# Antibody side-chain swaps against the sulfur carrier protein ThiS

ThiS is a small bacterial sulfur carrier protein used in thiamine biosynthesis. The site considered here is a patch of beta strands and neighboring loops, including the C-terminal tail, and the binder is an antibody Fv. All structures and binding effects below are inferred by computation, not observed in experiments.

Target sequence: MRIELNDEAMQCVEGVSAAQLLAQLKLDRPGTALAVNQTILPRSQWPDYTLQEGDSLLLFQVIAGG

Starting design: VH: EVQLVQSGAEVKKPGESLKISCKGSGYRNSHLRVGWVRQMPGKGLEWMGDIFALIDESYYSEKFKVQVTISADKSISTAYLQWSSLKASDTAMYYCARHLSGLIFAFDYWGQGTLVTVSS VL: DIVMTQTPLSLSVTPGQPASISCRSSQSLVDDDGDILLHWYLQKPGQSPQLLIYEGSNRFEGVPDRFSGSGSGTDFTLKISRVEAEDVGVYYCMQTIQDPYTFGQGTKVEIK

HC and LC mark the antibody's heavy and light chains, each numbered sequentially. Residues without a chain label belong to ThiS.

At the start, HC H31, HC F52, HC I55 and HC L103 cover a hydrophobic stretch formed by target L58, L59 and F60. HC R33 and the backbone of HC G102 hydrogen-bond to the backbone of Q61. HC R28 forms a salt bridge with E4, while LC D33 and LC D35 both pair with R29. Each design is built from the best design so far and compared with it.

## HC H31→N and HC L32→H

With HC H31→N and HC L32→H in CDR-H1, predicted binding is stronger. The asparagine keeps the old histidine's contact with target L58 and adds a hydrogen bond to Q38. HC L32 has no steady partner, but its histidine replacement hydrogen-bonds to D7. Nearby, HC S30 also gains a hydrogen bond to Q38.

The loop probably matches the polar rim of the site better, though neither swap can be credited alone. Both carry forward.

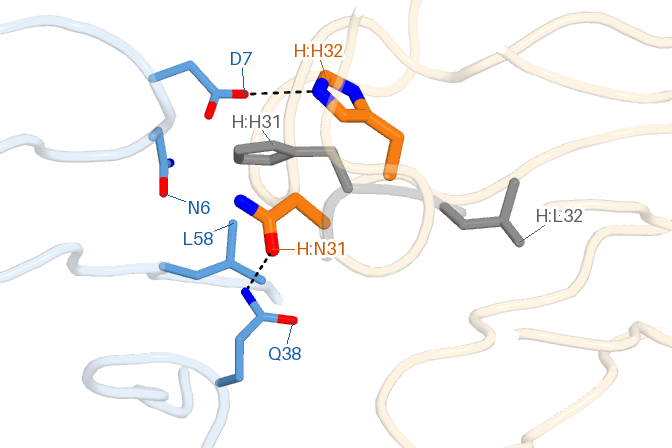
HC H31→N and HC L32→H near target N6, D7, Q38 and L58, with old side chains in gray, new ones in orange and target residues in blue. These views use one predicted model apiece and draw its polar contacts as dashes; the discussion ignores those that don't recur across predictions.

## HC L103→I and LC D33→E

Combining HC L103→I in CDR-H3 with LC D33→E in CDR-L1 leaves the ranking about the same. Isoleucine lies against target L59 and F60, as leucine does. Glutamate still touches R29 but lacks the aspartate's salt bridge. A hydrogen bond from HC R28 to S56 and a contact between HC F105 and I63 also disappear, at no clear net cost. Neither swap is kept.

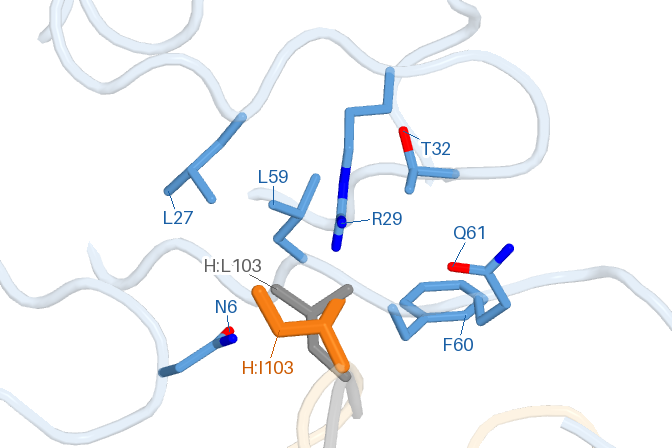
HC L103→I, with target residues including L59, F60 and Q61.

## LC D99→Y

The CDR-L3 swap LC D99→Y makes little difference to predicted binding. Tyrosine reaches target I63, whereas aspartate makes no lasting contact. Meanwhile, HC N31 loses its hydrogen bond to Q38 and HC I55 loses contact with F60, so gains and losses may cancel. The aspartate stays.

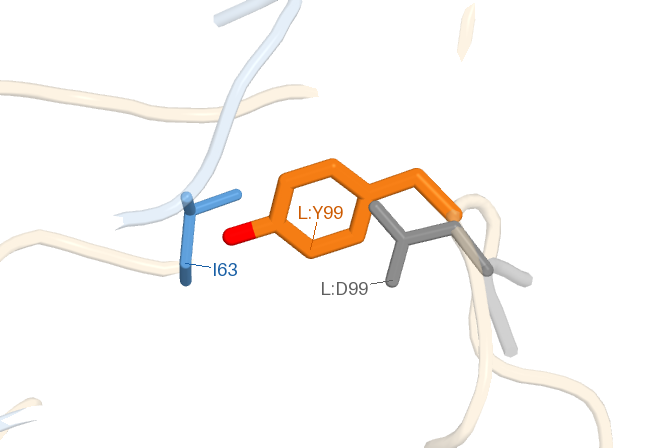
LC D99→Y beside target I63.

## HC H32→Y and HC G102→K

The design with HC H32→Y in CDR-H1 and HC G102→K in CDR-H3 ranks far lower. Beforehand, the histidine hydrogen-bonds to target D7 and the glycine pairs backbone to backbone with Q61. The new complex cannot be modelled reliably, so its contacts are unknown.

Glycine lets two backbones approach closely, and lysine may crowd that approach. Replacing the histidine could contribute too. Both swaps are dropped.

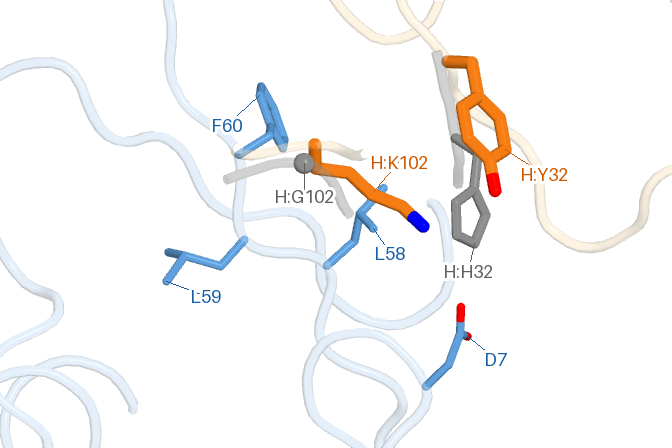
HC H32→Y and HC G102→K, with target D7, L58, L59 and F60.

## LC D33→W

After LC D33→W in CDR-L1, the antibody is predicted to bind more tightly. Aspartate both touches target R29 and forms a salt bridge with it, while tryptophan keeps only the packing.

Arginine has a flat guanidinium group and a hydrocarbon stem, both good partners for an aromatic ring. That broad surface plausibly offers more than an ion pair that competes with water. The tryptophan joins the best design so far.

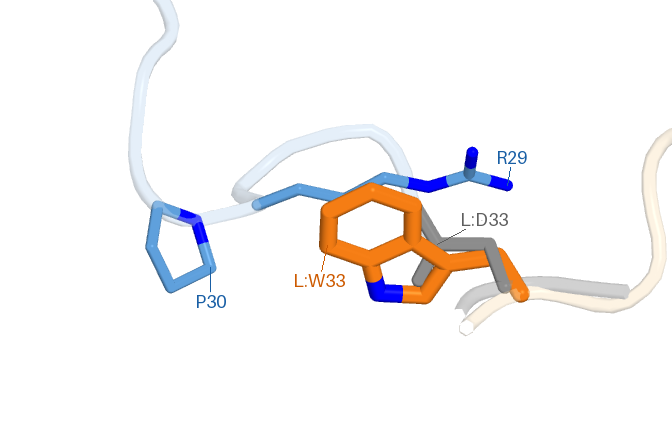
LC D33→W next to target R29 and P30.

## LC Y101→E

The modelled interaction is essentially unchanged by LC Y101→E in CDR-L3. Tyrosine rests against target G65 and hydrogen-bonds to its backbone, while glutamate finds no stable partner. G65 lies in the glycine-rich tail, whose likely flexibility may make contacts there worth little. The tyrosine is retained.

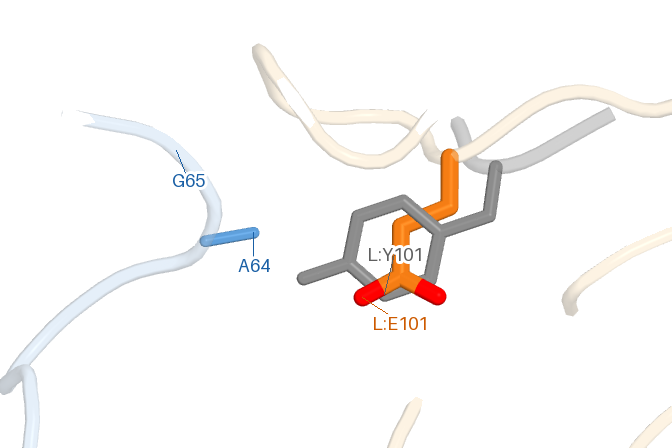
LC Y101→E near target A64 and G65.

## LC W33→Y

With LC W33→Y, the design ranks about level. Tyrosine lies against target R29 just as tryptophan does, which suggests that a smaller aromatic ring can do the same job in CDR-L1. The best design so far keeps tryptophan.

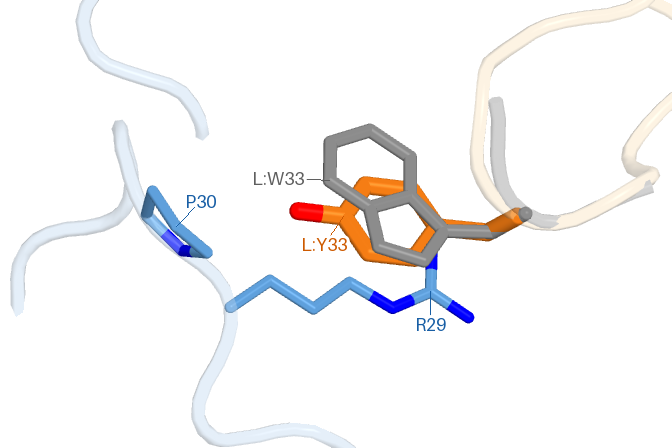
LC W33→Y alongside target R29 and P30.

## HC L54→F

On making HC L54→F in CDR-H2, the modelled interaction gets stronger. Leucine touches only target F60, but phenylalanine also reaches A35, Q38, I40 and L58.

The larger ring appears to cover this mostly hydrophobic surface more completely. That seems to outweigh two losses: the hydrogen bond from HC S30 to Q38 and the contact between HC F52 and L58. The swap carries forward.

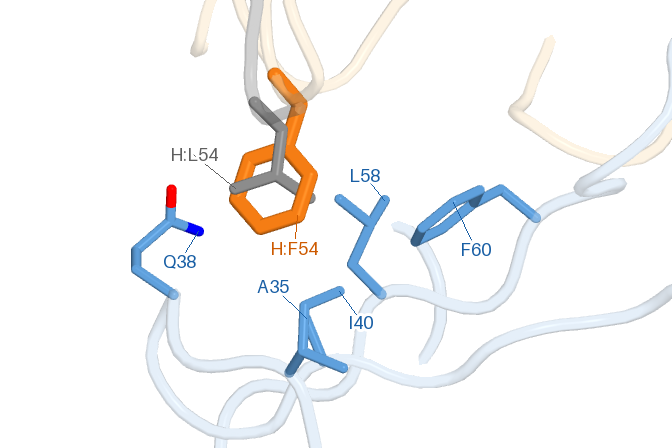
HC L54→F among target A35, Q38, I40, L58 and F60.

## HC N31→H and LC D99→L

Together, HC N31→H in CDR-H1 and LC D99→L in CDR-L3 give a design that ranks higher. In the best design so far, HC N31 only touches target L58. Histidine, the starting residue, keeps that contact and also meets D7, forming a hydrogen bond. On the light chain, aspartate's contact with G66 gives way to leucine's contact with I63.

HC R33, HC Y59 and HC F105 also close around I63. In exchange, HC F54 leaves I40, HC F105 leaves Q61, and LC Y101 loses its hydrogen bond to G65. Burying I63 and engaging D7 are both plausible benefits, but their shares cannot be separated. Both swaps are kept.

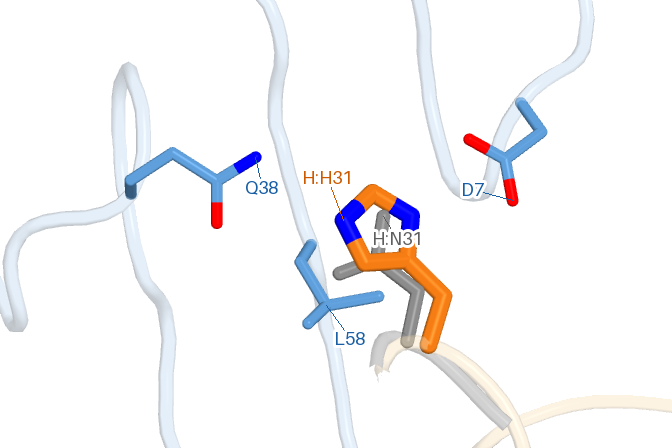
HC N31→H with target D7, Q38 and L58.

## HC R28→Y and LC L99→D

Predicted binding is weaker with HC R28→Y in CDR-H1 and LC L99→D in CDR-L3. Arginine forms salt bridges with target E4 and D7, whereas tyrosine merely touches D7. Aspartate gives up leucine's contact with I63, and HC R33 and HC F105 lose that residue too.

Charge pairing and hydrophobic cover are removed at once, and either could account for the decline. Neither swap is adopted.

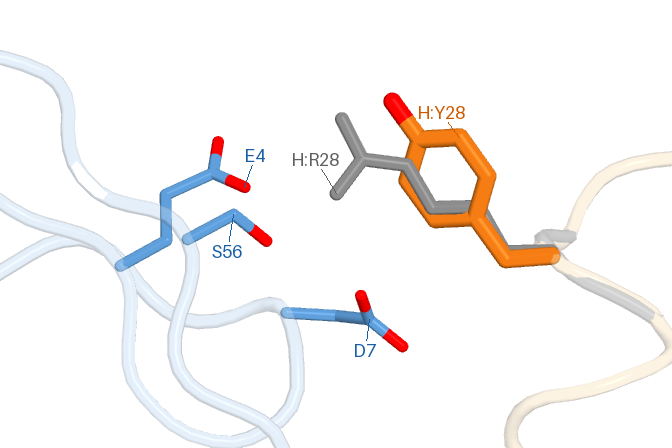
HC R28→Y near target E4, D7 and S56.

## HC F52→L

With HC F52→L in CDR-H2, the antibody is predicted to bind more weakly. Both side chains touch target F60, and HC F105 even regains Q61, so the contacts alone do not explain the result. One possibility is that two aromatic rings fit together in a way leucine cannot reproduce. Phenylalanine stays.

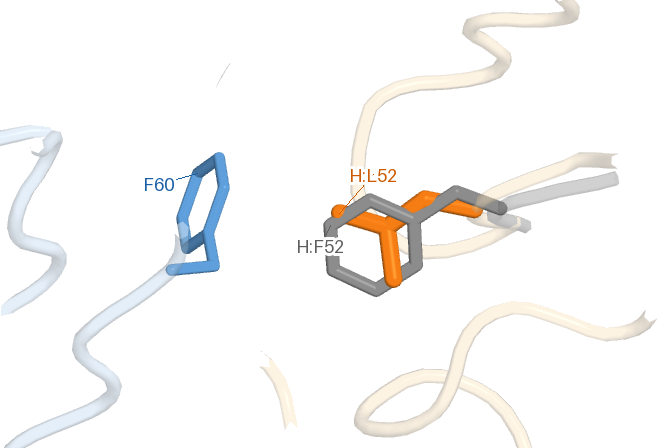
HC F52→L beside target F60.

## HC R33→Y and HC G102→K

Pairing HC R33→Y in CDR-H1 with HC G102→K in CDR-H3 makes the modelled interaction much weaker. Tyrosine preserves arginine's hydrogen bond to the backbone of target Q61 and its contact with I63. Lysine retains glycine's backbone bond to Q61, touches N6, L58 and F60, and forms a salt bridge with D7. HC L103 and HC F105 also gain contact with Q61.

Nothing in these contacts accounts for so large a drop. Fitting a long, charged side chain against a hydrophobic strand may cost strain and lost hydration. Both designs containing HC G102→K fare very poorly, which casts suspicion on it, but neither tests it alone. The pair is discarded.

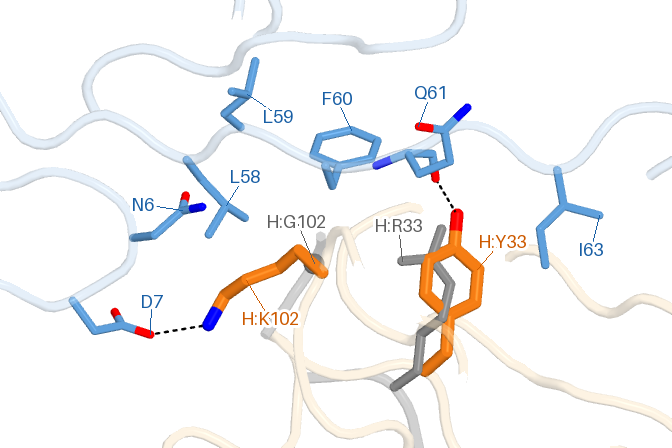
HC R33→Y and HC G102→K, with target N6, D7, L58, L59, F60, Q61 and I63.

## HC F52→V

The CDR-H2 swap HC F52→V ranks lower. Unlike phenylalanine, valine makes no consistent contact with target F60. HC F54 picks up I40 and HC F105 trades I63 for Q61, apparently without compensating. Taken with the leucine result, this suggests that the position needs the size or flat face of a ring, beyond simple hydrophobicity. Phenylalanine is again retained.

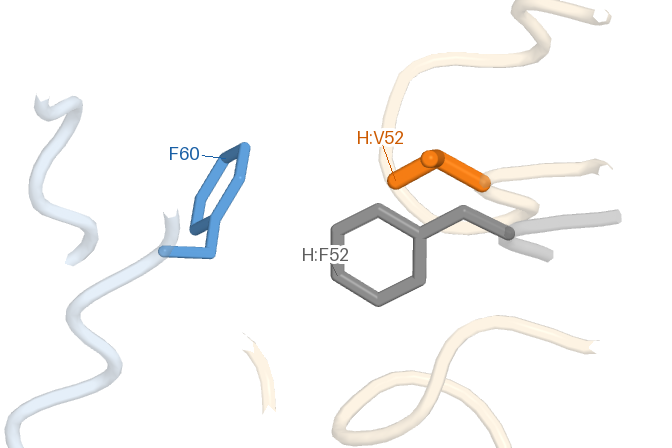
HC F52→V shown with target F60.

## HC R28→K and LC W33→Y

Predicted binding holds about steady with HC R28→K in CDR-H1 and LC W33→Y in CDR-L1. Lysine keeps the salt bridges to target E4 and D7, though it loses arginine's packing against D7. Tyrosine maintains the R29 contact and also touches P30. Preserving the positive charge and the aromatic ring seems sufficient. Neither swap carries forward.

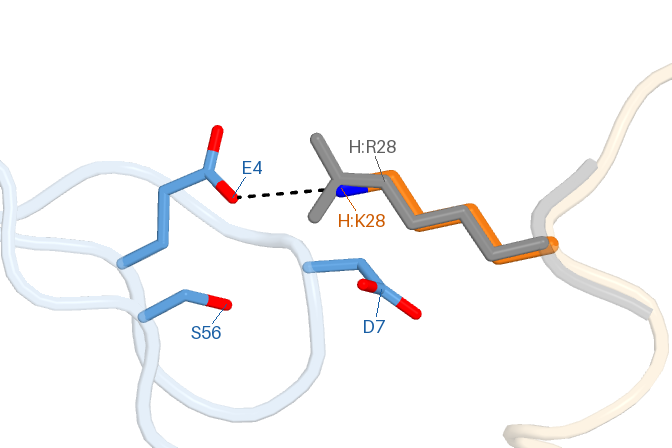
HC R28→K near target E4, D7 and S56.

## HC N29→F

With HC N29→F in CDR-H1, predicted binding is stronger. Neither side chain makes a steady contact with ThiS, so the interface offers no direct explanation. This position is often hydrophobic in antibodies and tucks beneath the loop, so phenylalanine might help hold its neighbors in place. The swap is kept.

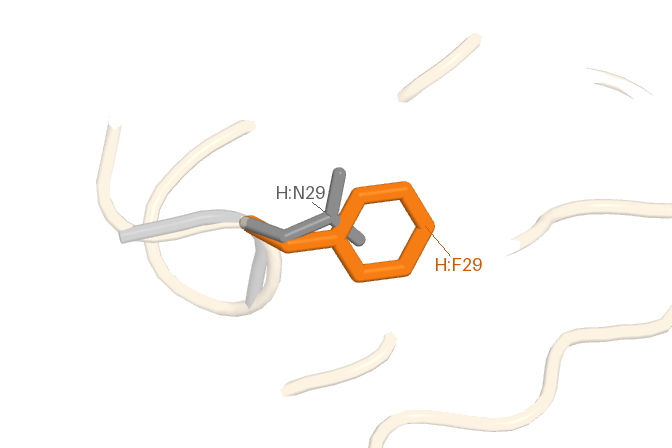
HC N29→F, with no target residue close enough to be drawn.

## LC W33→Y in the HC F29 background

Repeating LC W33→Y on the updated design leaves its rank about the same. Here both rings contact target R29 and P30, again suggesting that they are interchangeable at this CDR-L1 position. Tryptophan remains.

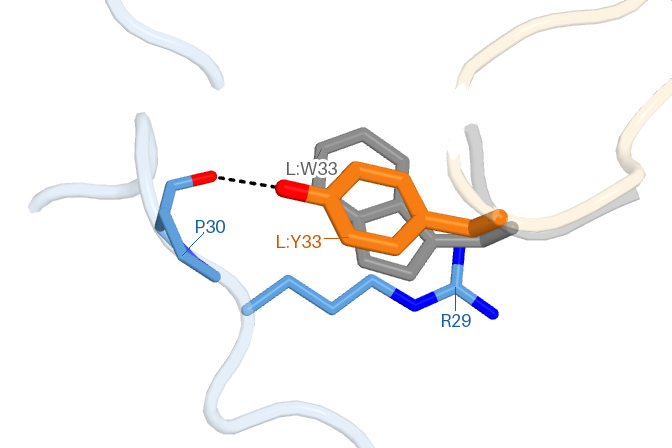
LC W33→Y with target R29 and P30.

## The best design overall

Final sequence: VH: EVQLVQSGAEVKKPGESLKISCKGSGYRFSHHRVGWVRQMPGKGLEWMGDIFAFIDESYYSEKFKVQVTISADKSISTAYLQWSSLKASDTAMYYCARHLSGLIFAFDYWGQGTLVTVSS VL: DIVMTQTPLSLSVTPGQPASISCRSSQSLVDDWGDILLHWYLQKPGQSPQLLIYEGSNRFEGVPDRFSGSGSGTDFTLKISRVEAEDVGVYYCMQTIQLPYTFGQGTKVEIK

The best design is the one produced by HC N29→F. It ranks far higher than the start, and its interface is predicted with confidence. Its net changes are HC N29→F, HC L32→H, HC L54→F, LC D33→W and LC D99→L, with HC position 31 back at histidine. The early hydrogen bond between HC H32 and target D7 is not among the final contacts.

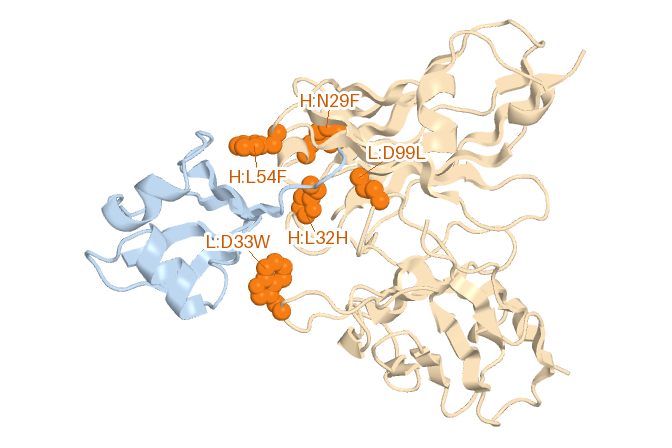
The whole final complex, with ThiS in pale blue, the antibody in pale orange and side chains that differ from the start as orange spheres.

## What ThiS wants from a binder

The predictions favor aromatic cover over the hydrophobic strand surface, with HC F52 against target F60 and HC F54 spanning A35, Q38, L58 and F60. HC I55 and HC L103 add aliphatic packing, while HC G102 and HC R33 hydrogen-bond to the Q61 backbone. LC L99, HC R33, HC Y59 and HC F105 surround I63, although the leucine's own contribution is never isolated and tyrosine there brings no gain.

Around the rim, the favored designs place arginine or lysine at HC position 28 opposite E4 and D7, with HC H31 also engaging D7. Target R29 is best served by tryptophan or tyrosine at LC position 33, while LC D35 supplies the salt bridge. Phenylalanine is preferred at HC position 29 despite having no steady target contact.

The predictions argue against smaller aliphatic residues at HC position 52. On the evidence of paired swaps, they also discourage lysine in place of HC G102, and removing the charge of HC R28 together with the packing of LC L99. Extra contacts alone do not ensure stronger predicted binding, so match each side chain's size and chemistry to the surface it faces.